Shaping a nanobody against a Lachnospiraceae HTH domain-containing protein

The starting design is a nanobody that has no well-defined position on its target, a helix-turn-helix (HTH) domain-containing protein from Lachnospiraceae. All structures and binding effects described here are predicted by computation rather than measured.

Target sequence: MLGGITPKANKKERAKQLIYELAETNSVVKSEDIVNLAEEKGISKRTLENAKKELGIKGKRIGESWYWKLDEIVKP

Starting nanobody: QVQLVESGGGLVQAGGSLRLSCAASGFTSRNAPAAWYRQAPGKEREWVAAIVGADDSTKYADSVKGRFTISRDNAKNTVYLQMNSLKPEDTAVYYCYVYRYRDYWGQGTQVTVSA

Co-folded model of the target and the binder:
């Protein structure tokens, strides 16, 4: 098995890619769901939060739950 | 003119059913997060149900689970709340909410459930 990826550069980029993929079909995603999904993919909560901040993602409360607003993200 | 308009409220006997509608005009509510809230006299507004995401995932307050169903018809730009097995404690003004770049609220529709 060959891997040629530097771990440091890859962690935040992997988190951003996850967020972009979710944004393709969702205008909002429940905060705990994206955290759980990231964890399943080996992305720590801290790395995910750093990506959230870098992308300018804001929270929104709908009903009893907090959501990440994905509808304003500028994709590369 | 941008607005949400609720309809379908009224007086109904306990055990009865009502279907609330929330028609959006001036913007599309397609795939937008939507919810119903209610406020009884002298109480704070409380969340009732939400429909979120492109897959129309739904969630309900415990007090209405199994009795109420939120849904939408994107062709009519309308969100619904089917209320079954109504109880006097469901008496409230029901408000529609949609998020689409900003918050949209309806004017409210009165539901009164008599014993």
């Amino acid at each position: 098995m060959l891997g040629g990826i530097t771990p440091k550069a890859n962690k935040k980029e992997r988190a951003k890619q996850l967020i972009y993929e979710l944004a393709e079909t969702n205008s909002v995603v429940k905060s705990e769901d994206i955290v759980n999904l990231a964890e399943e993919k080996g992305i720590s909560k801290r790395t995910l939060e750093n990506a959230k901040k870098e992308l300018g993602i804001k929270g929104k409360r709908i009903g009893e739950s907090w959501y990440w607003k994905l509808d304003e993200i500028v994709k590369p | 003119q941008v607005q949400l308009v609720e309809s379908g409220g009224g007086l109904v006997q306990a055990g009865g059913s009502l279907r609330l509608s929330c028609a959006a005009s001036g913007f599309t509510s397609r795939n937008a997060p939507a919810a119903w809230y209610r406020q009884a006299p002298g109480k704070e507004r409380e969340w009732v149900a939400a429909i979120v995401g492109a897959d129309d995932s739904t969630k309900y307050a415990d007090s209405v689970k199994g009795r109420f169903t939120i849904s939408r018809d994107n062709a009519k730009n309308t969100v619904y709340l089917q209320m079954n097995s109504l109880k006097p404690e469901d008496t409230a003004v029901y408000y529609c909410y949609v998020y689409r770049y900003r918050d949209y609220w309806g004017q409210g529709t009165q539901v009164t459930v008599s014993a």

Residues are numbered sequentially along each chain, not by an antibody scheme. Every mutation is in the binder, and each variant is built from and compared with the best design so far.

What happens when Y101G removes a CDR3 tyrosine that has no reliably placed contacts? The modelled interface improves, and this becomes the best design so far. The binder settles into a pose in which the backbone of Gly101 hydrogen-bonds to target Asp71. Losing the ring may let the loop approach more closely or bend more freely.

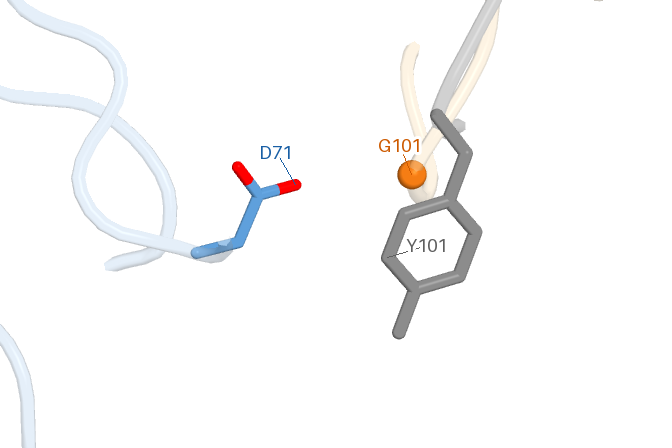
Y101G beside target Asp71, with the old side chain in gray, the new one in orange and target residues in blue. These views use one predicted model apiece and draw its polar contacts as dashes; the text counts only contacts that most of the models share.

How do N31S, T58Y and Y99F fare together? Asn31 in CDR1 and Thr58 in CDR2 have no steady contacts, while Tyr99 in CDR3 packs against target Val28, Lys60, Lys69 and Asp71 and hydrogen-bonds to Asp71. The variant is far inferior by the score and has no reliable pose. Removing the Tyr99 hydroxyl could matter, but the three mutations cannot be judged separately here.

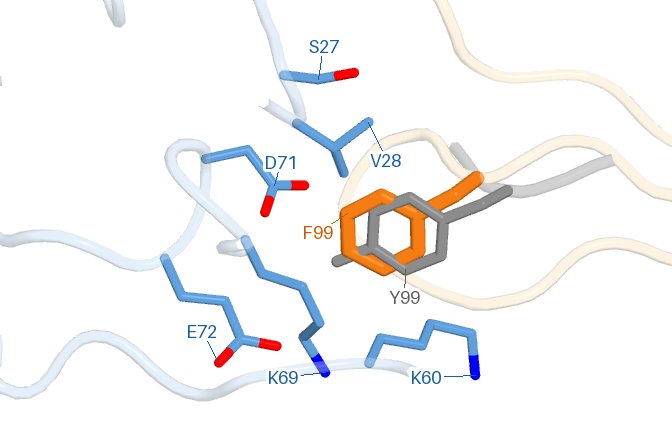
Y99F with target residues including Val28, Lys60, Lys69 and Asp71.

What does N31S do alone, given that Asn31 has no lasting partner? The prediction is essentially unchanged, and the mutation is not kept. Ser31 only grazes target Ser27. The preceding setback therefore probably involves T58Y, Y99F or the combination.

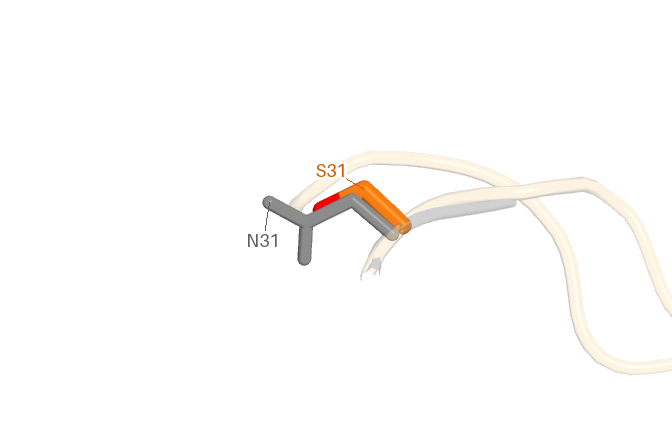
N31S, with no target residue near enough to be drawn.

And if N31S comes with P33A and R100T? Of the old residues, only Pro33 in CDR1 has steady contacts, resting on target Val28 and Ile62. This variant comes out ahead in the prediction, and all three mutations are carried forward. Ala33 just brushes target Ile62, while Ser31 and Thr100 in CDR3 make no steady contact. The contacts do not explain the gain, and no single mutation can be credited.

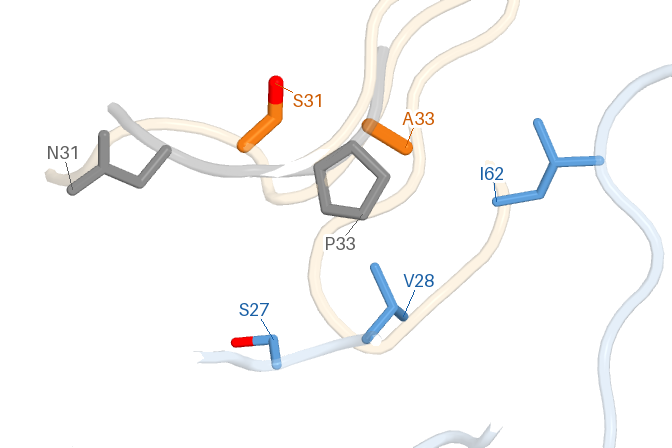
P33A and N31S with target Ser27, Val28 and Ile62.

What comes of V52F, where the CDR2 valine lies against target Tyr67? The mutation is computed to be strongly unfavorable, and the binder no longer adopts a clear pose. Two aromatic rings can pack well, but this spot probably lacks room for phenylalanine.

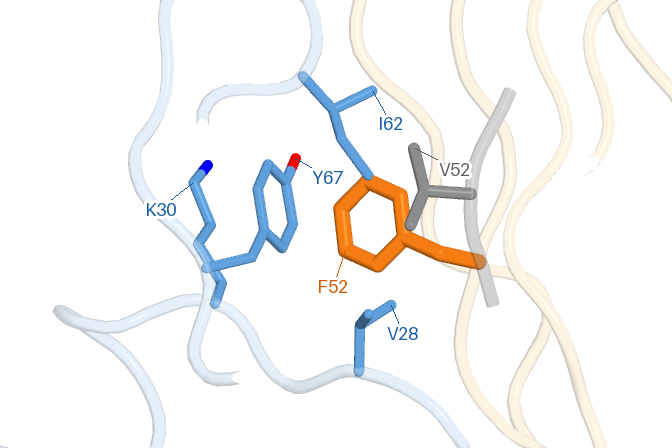
V52F with target Val28, Lys30, Ile62 and Tyr67.

How does the design respond to A33L, A50Q and D103W? Ala33 and Ala50, the latter in CDR2, lightly touch target Ile62, and Asp103 in CDR3 forms a salt bridge with target Lys60. The modelled interface deteriorates sharply, and the binder takes a different pose. Leu33 meets target Asn26, Gln50 hydrogen-bonds to target Ser27, and Trp103 packs on target Leu22, Asp33 and Leu37 while hydrogen-bonding to Asn26. These contacts apparently do not make up for the arrangement they replace.

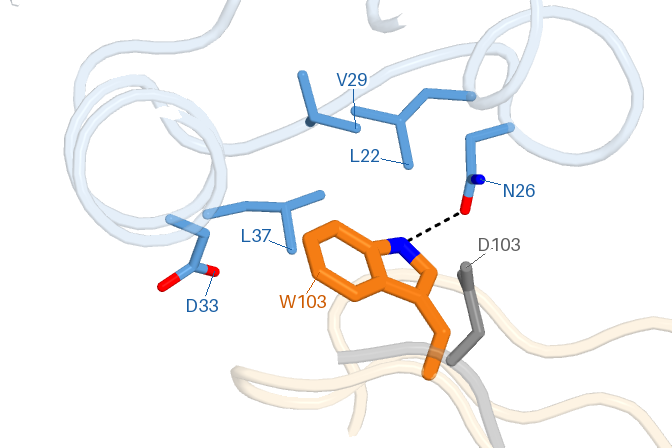
D103W with the two designs superimposed, showing target Leu22, Asn26, Val29, Asp33 and Leu37.

What about A33S, Y99R and D103I? Ala33 grazes target Ile62 and Asp103 pairs with target Lys60, while Tyr99 packs on target Val28, Lys60 and Lys69 and hydrogen-bonds to Asp71. The set is expected to reduce affinity greatly, and no dependable pose remains. Adding a positive charge and removing a negative one near two target lysines is a plausible cause, though no mutation is tested alone.

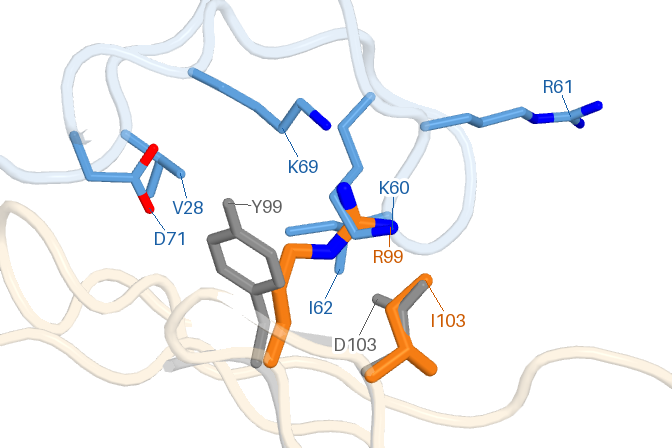
Y99R and D103I with the two designs superimposed, showing target residues including Val28, Lys60, Lys69 and Asp71.

What if Y99M alone replaces that tyrosine, with its packing and its bond to target Asp71? The variant is inferior by the score. Met99 packs on target Val28, Lys60, Ile62, Tyr67 and Lys69, but the pose shifts. Binder Tyr97 gains packing on target Ile62, and binder Asp103 a salt bridge to target Lys69. Meanwhile binder Tyr37, Trp47 and Tyr97 lose contacts with target Gly63, Glu64 and Lys60, respectively. A flexible chain may position the binder less well than a flat ring.

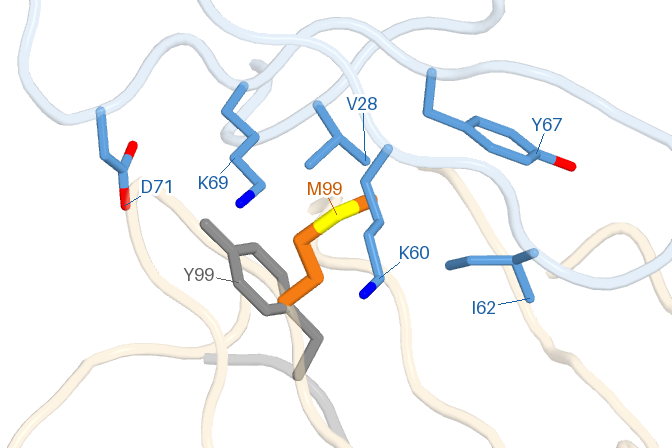
Y99M with target Val28, Lys60, Ile62, Tyr67, Lys69 and Asp71.

How does Y99Q fare, putting an amide where the ring meets target Val28 and the two lysines? It falls far behind in the prediction, with no settled pose. Glutamine can form hydrogen bonds, but probably offers too little nonpolar surface for the valine and the hydrocarbon stems of the lysines.

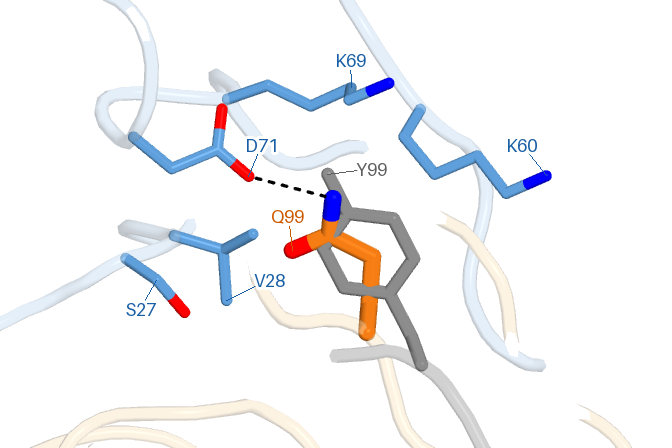
Y99Q with target Ser27, Val28, Lys60, Lys69 and Asp71.

And Y99E, which puts an acid in the tyrosine's place among target Lys60, Lys69 and Asp71? It is computed to be unfavorable. Glu99 packs on Lys60 and forms a salt bridge with Lys69, but sits near the like-charged Asp71 and no longer covers target Val28. The backbone of binder Ser31 gains a hydrogen bond to target Ser27, while binder Tyr97 loses its bond to Lys60. Repulsion and lost packing seem to outweigh the salt bridge.

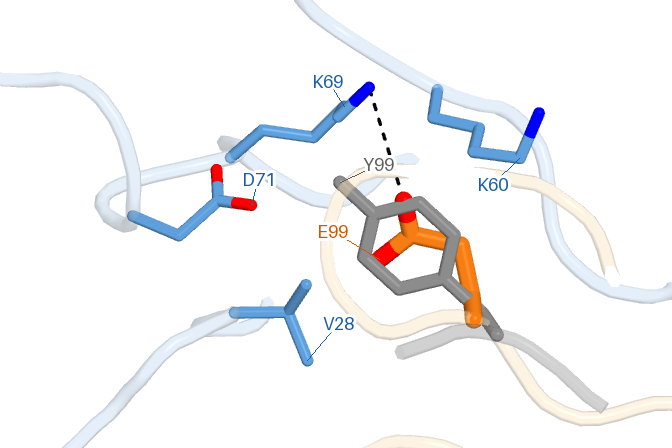
Y99E with target Val28, Lys60, Lys69 and Asp71.

What does Y97I do at a CDR3 tyrosine that hydrogen-bonds to target Lys60? The modelled interface deteriorates badly, and the binder's placement becomes uncertain. Isoleucine has neither the hydroxyl nor the reach of the ring, and either could be what is missed.

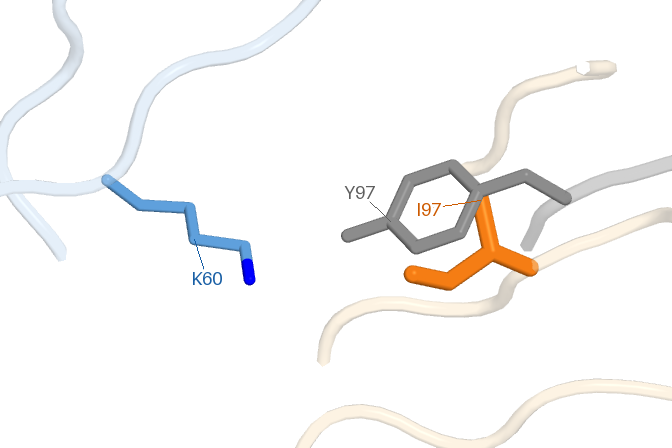
Y97I beside target Lys60.

What happens when V52A shortens the valine resting on target Tyr67? The mutation is expected to enhance affinity and is carried forward. Ala52 still packs on Tyr67, and the pose shifts so that binder Arg30 hydrogen-bonds to the backbone of target Ala23 and lies against Glu24 and Thr25. Hydrogen bonds from binder Tyr37, Tyr97 and Tyr99 to target Gly63, Lys60 and Asp71 are lost. The smaller side chain probably lets the binder reseat with CDR1 closer to the target.

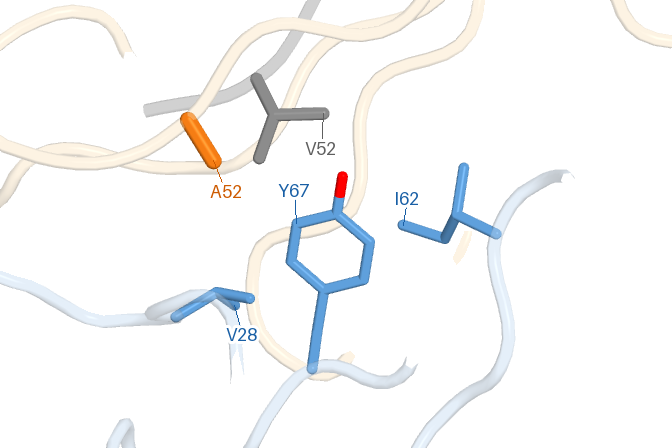
V52A with target Val28, Ile62 and Tyr67.

Does K59R matter, at a CDR2 lysine that only skims target Glu64 and Ser65? The variant comes out behind in the prediction. Arg59 lies near target Lys30, and binder Ser31 and Ala33 lose their packing on target Asn26 and Val28. The charge is unchanged, but arginine may carry it closer to the target's own positive charge.

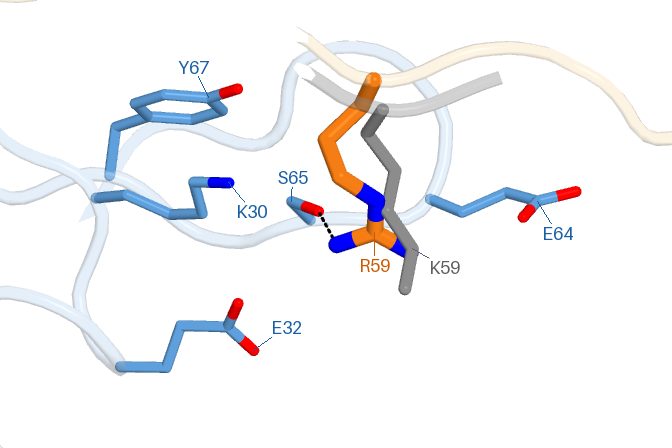
K59R with target Lys30, Glu32, Glu64, Ser65 and Tyr67.

What follows from S57R, where the CDR2 serine hydrogen-bonds to target Lys30 and Asp33? The result is far inferior by the score. Arg57 forms a salt bridge with Asp33 but gives up the bond to Lys30. Binder Tyr37 and Tyr99 regain contacts, yet binder Arg30, Ser31 and Ala33 lose packing on target Asp71, Asn26 and Val28. A small hydroxyl can serve both an acid and a base, whereas the long arginine probably pushes CDR1 out of place.

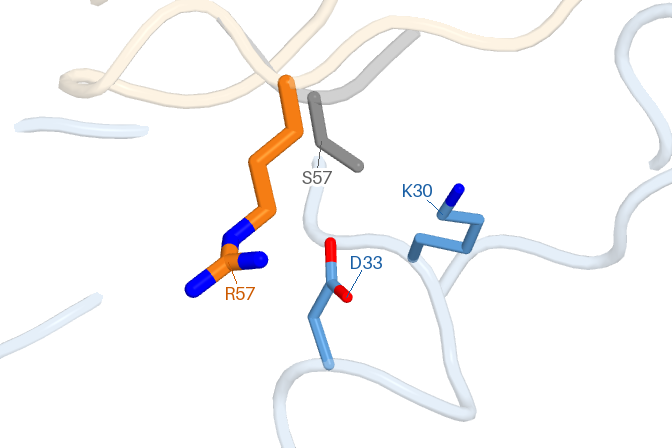
S57R with target Lys30 and Asp33.

How does A52I fare, with a branched side chain where alanine touches target Tyr67? It is computed to be highly unfavorable. Ile52 reaches target Ile62 as well as Tyr67, and binder Tyr97 and Tyr99 regain contacts with target Lys60 and Lys69. However, binder Arg30 comes away from target Glu24, Thr25 and Asn26, and binder Lys59 nears target Lys30. Alanine outperforms valine, isoleucine and phenylalanine here, which suggests that bulk obstructs the wider fit.

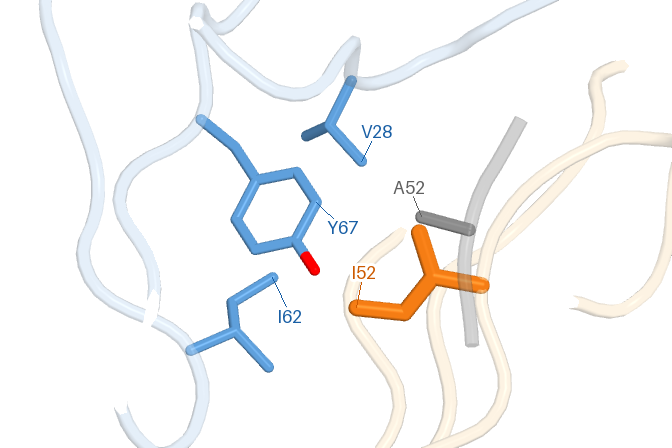
A52I with target Val28, Ile62 and Tyr67.

What does Y99F do alone, now that Tyr99 packs on target Val28, Lys60 and Ile62 without bonding to Asp71? The modelled interface improves, giving a new best design so far. Phe99 keeps those contacts and adds target Lys69. The hydroxyl has had no target partner since V52A, so dropping it probably costs little and lets the ring sit more snugly. The earlier variant containing Y99F had both a different background and other mutations.

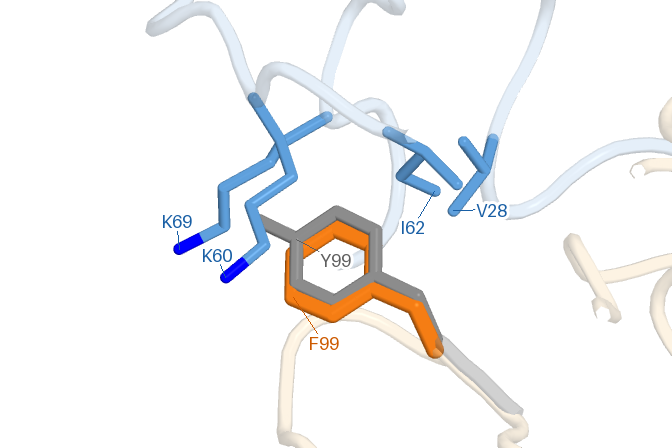
Y99F with target Val28, Lys60, Ile62 and Lys69.

What if A33W replaces the alanine lying against target Val28? This is expected to reduce affinity severely, and no convincing pose is found. The indole is probably too large for a spot where a methyl group already reaches the target.

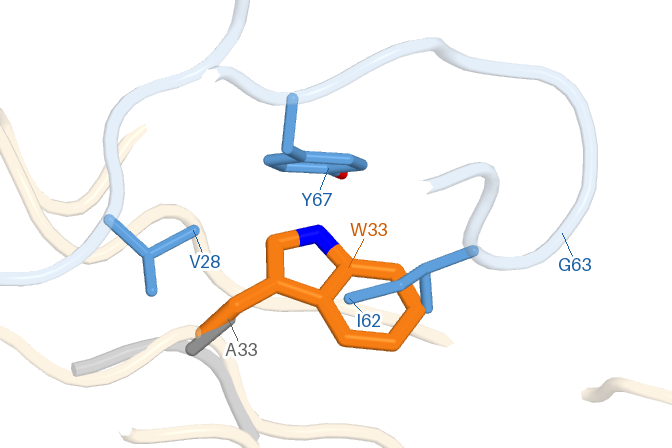
A33W with the two designs superimposed, showing target Val28, Ile62, Gly63 and Tyr67.

How about A32V, at a CDR1 alanine in faint contact with target Ser27 and Val28? The two designs are about level by the score, and alanine stays. Val32 grazes only Ser27, and the backbone of binder Ser31 loses a hydrogen bond to that residue. The extra bulk seems to find nothing useful to pack against.

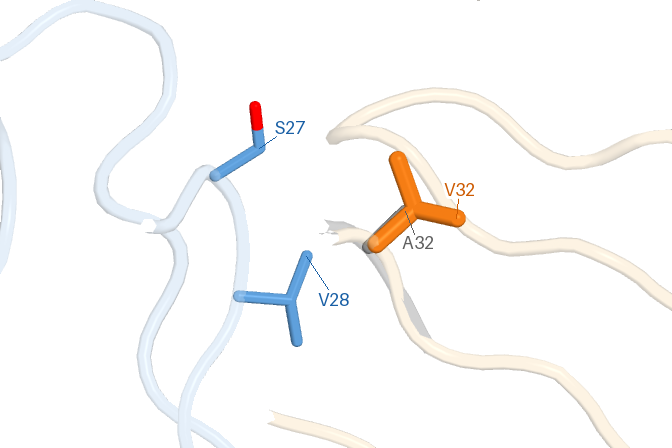
A32V with target Ser27 and Val28.

The best design overall carries N31S, P33A, V52A, Y99F, R100T and Y101G. It is far superior to the start by the score, although its predicted interface is only moderately confident.

Final nanobody: QVQLVESGGGLVQAGGSLRLSCAASGFTSRSAAAAWYRQAPGKEREWVAAIAGADDSTKYADSVKGRFTISRDNAKNTVYLQMNSLKPEDTAVYYCYVFTGRDYWGQGTQVTVSA

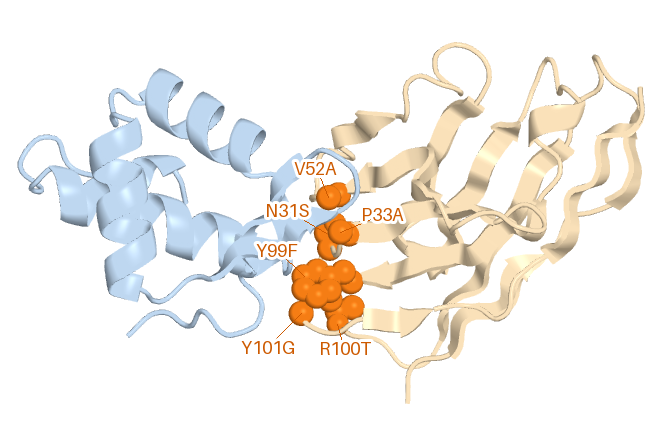
The whole final complex, with the target in pale blue, the binder in pale orange and side chains that differ from the start as orange spheres.

The predictions favor a binder that covers the target's strand residues Val28, Lys60, Ile62 and Lys69 with aromatic rings. Binder Phe99 touches all four, with binder Tyr97 beside it on Ile62. Binder Asp103 supplies a negative charge for target Lys60, and framework Trp47 rests on target Gly63 and Glu64.

Small residues are favored around these rings: binder Ala33 against target Val28, Ala52 against target Tyr67, Ser57 bonding to target Lys30 and Asp33, and glycine at binder position 101. The close fit seems to let backbone hydrogen bonds form. Binder Arg30 bonds to the backbone of target Ala23, Leu70 and Asp71, binder Ser31 to that of target Thr25 and Ser27, and the backbone of binder Ala54 to target Asn26.

The predictions disfavor bulk at binder positions 33 and 52, arginine at 57 or 59 near target Lys30, and the non-aromatic replacements tried at 97 and 99. A new salt bridge or extra packing is not favored when it comes at the cost of CDR1's seat on the target.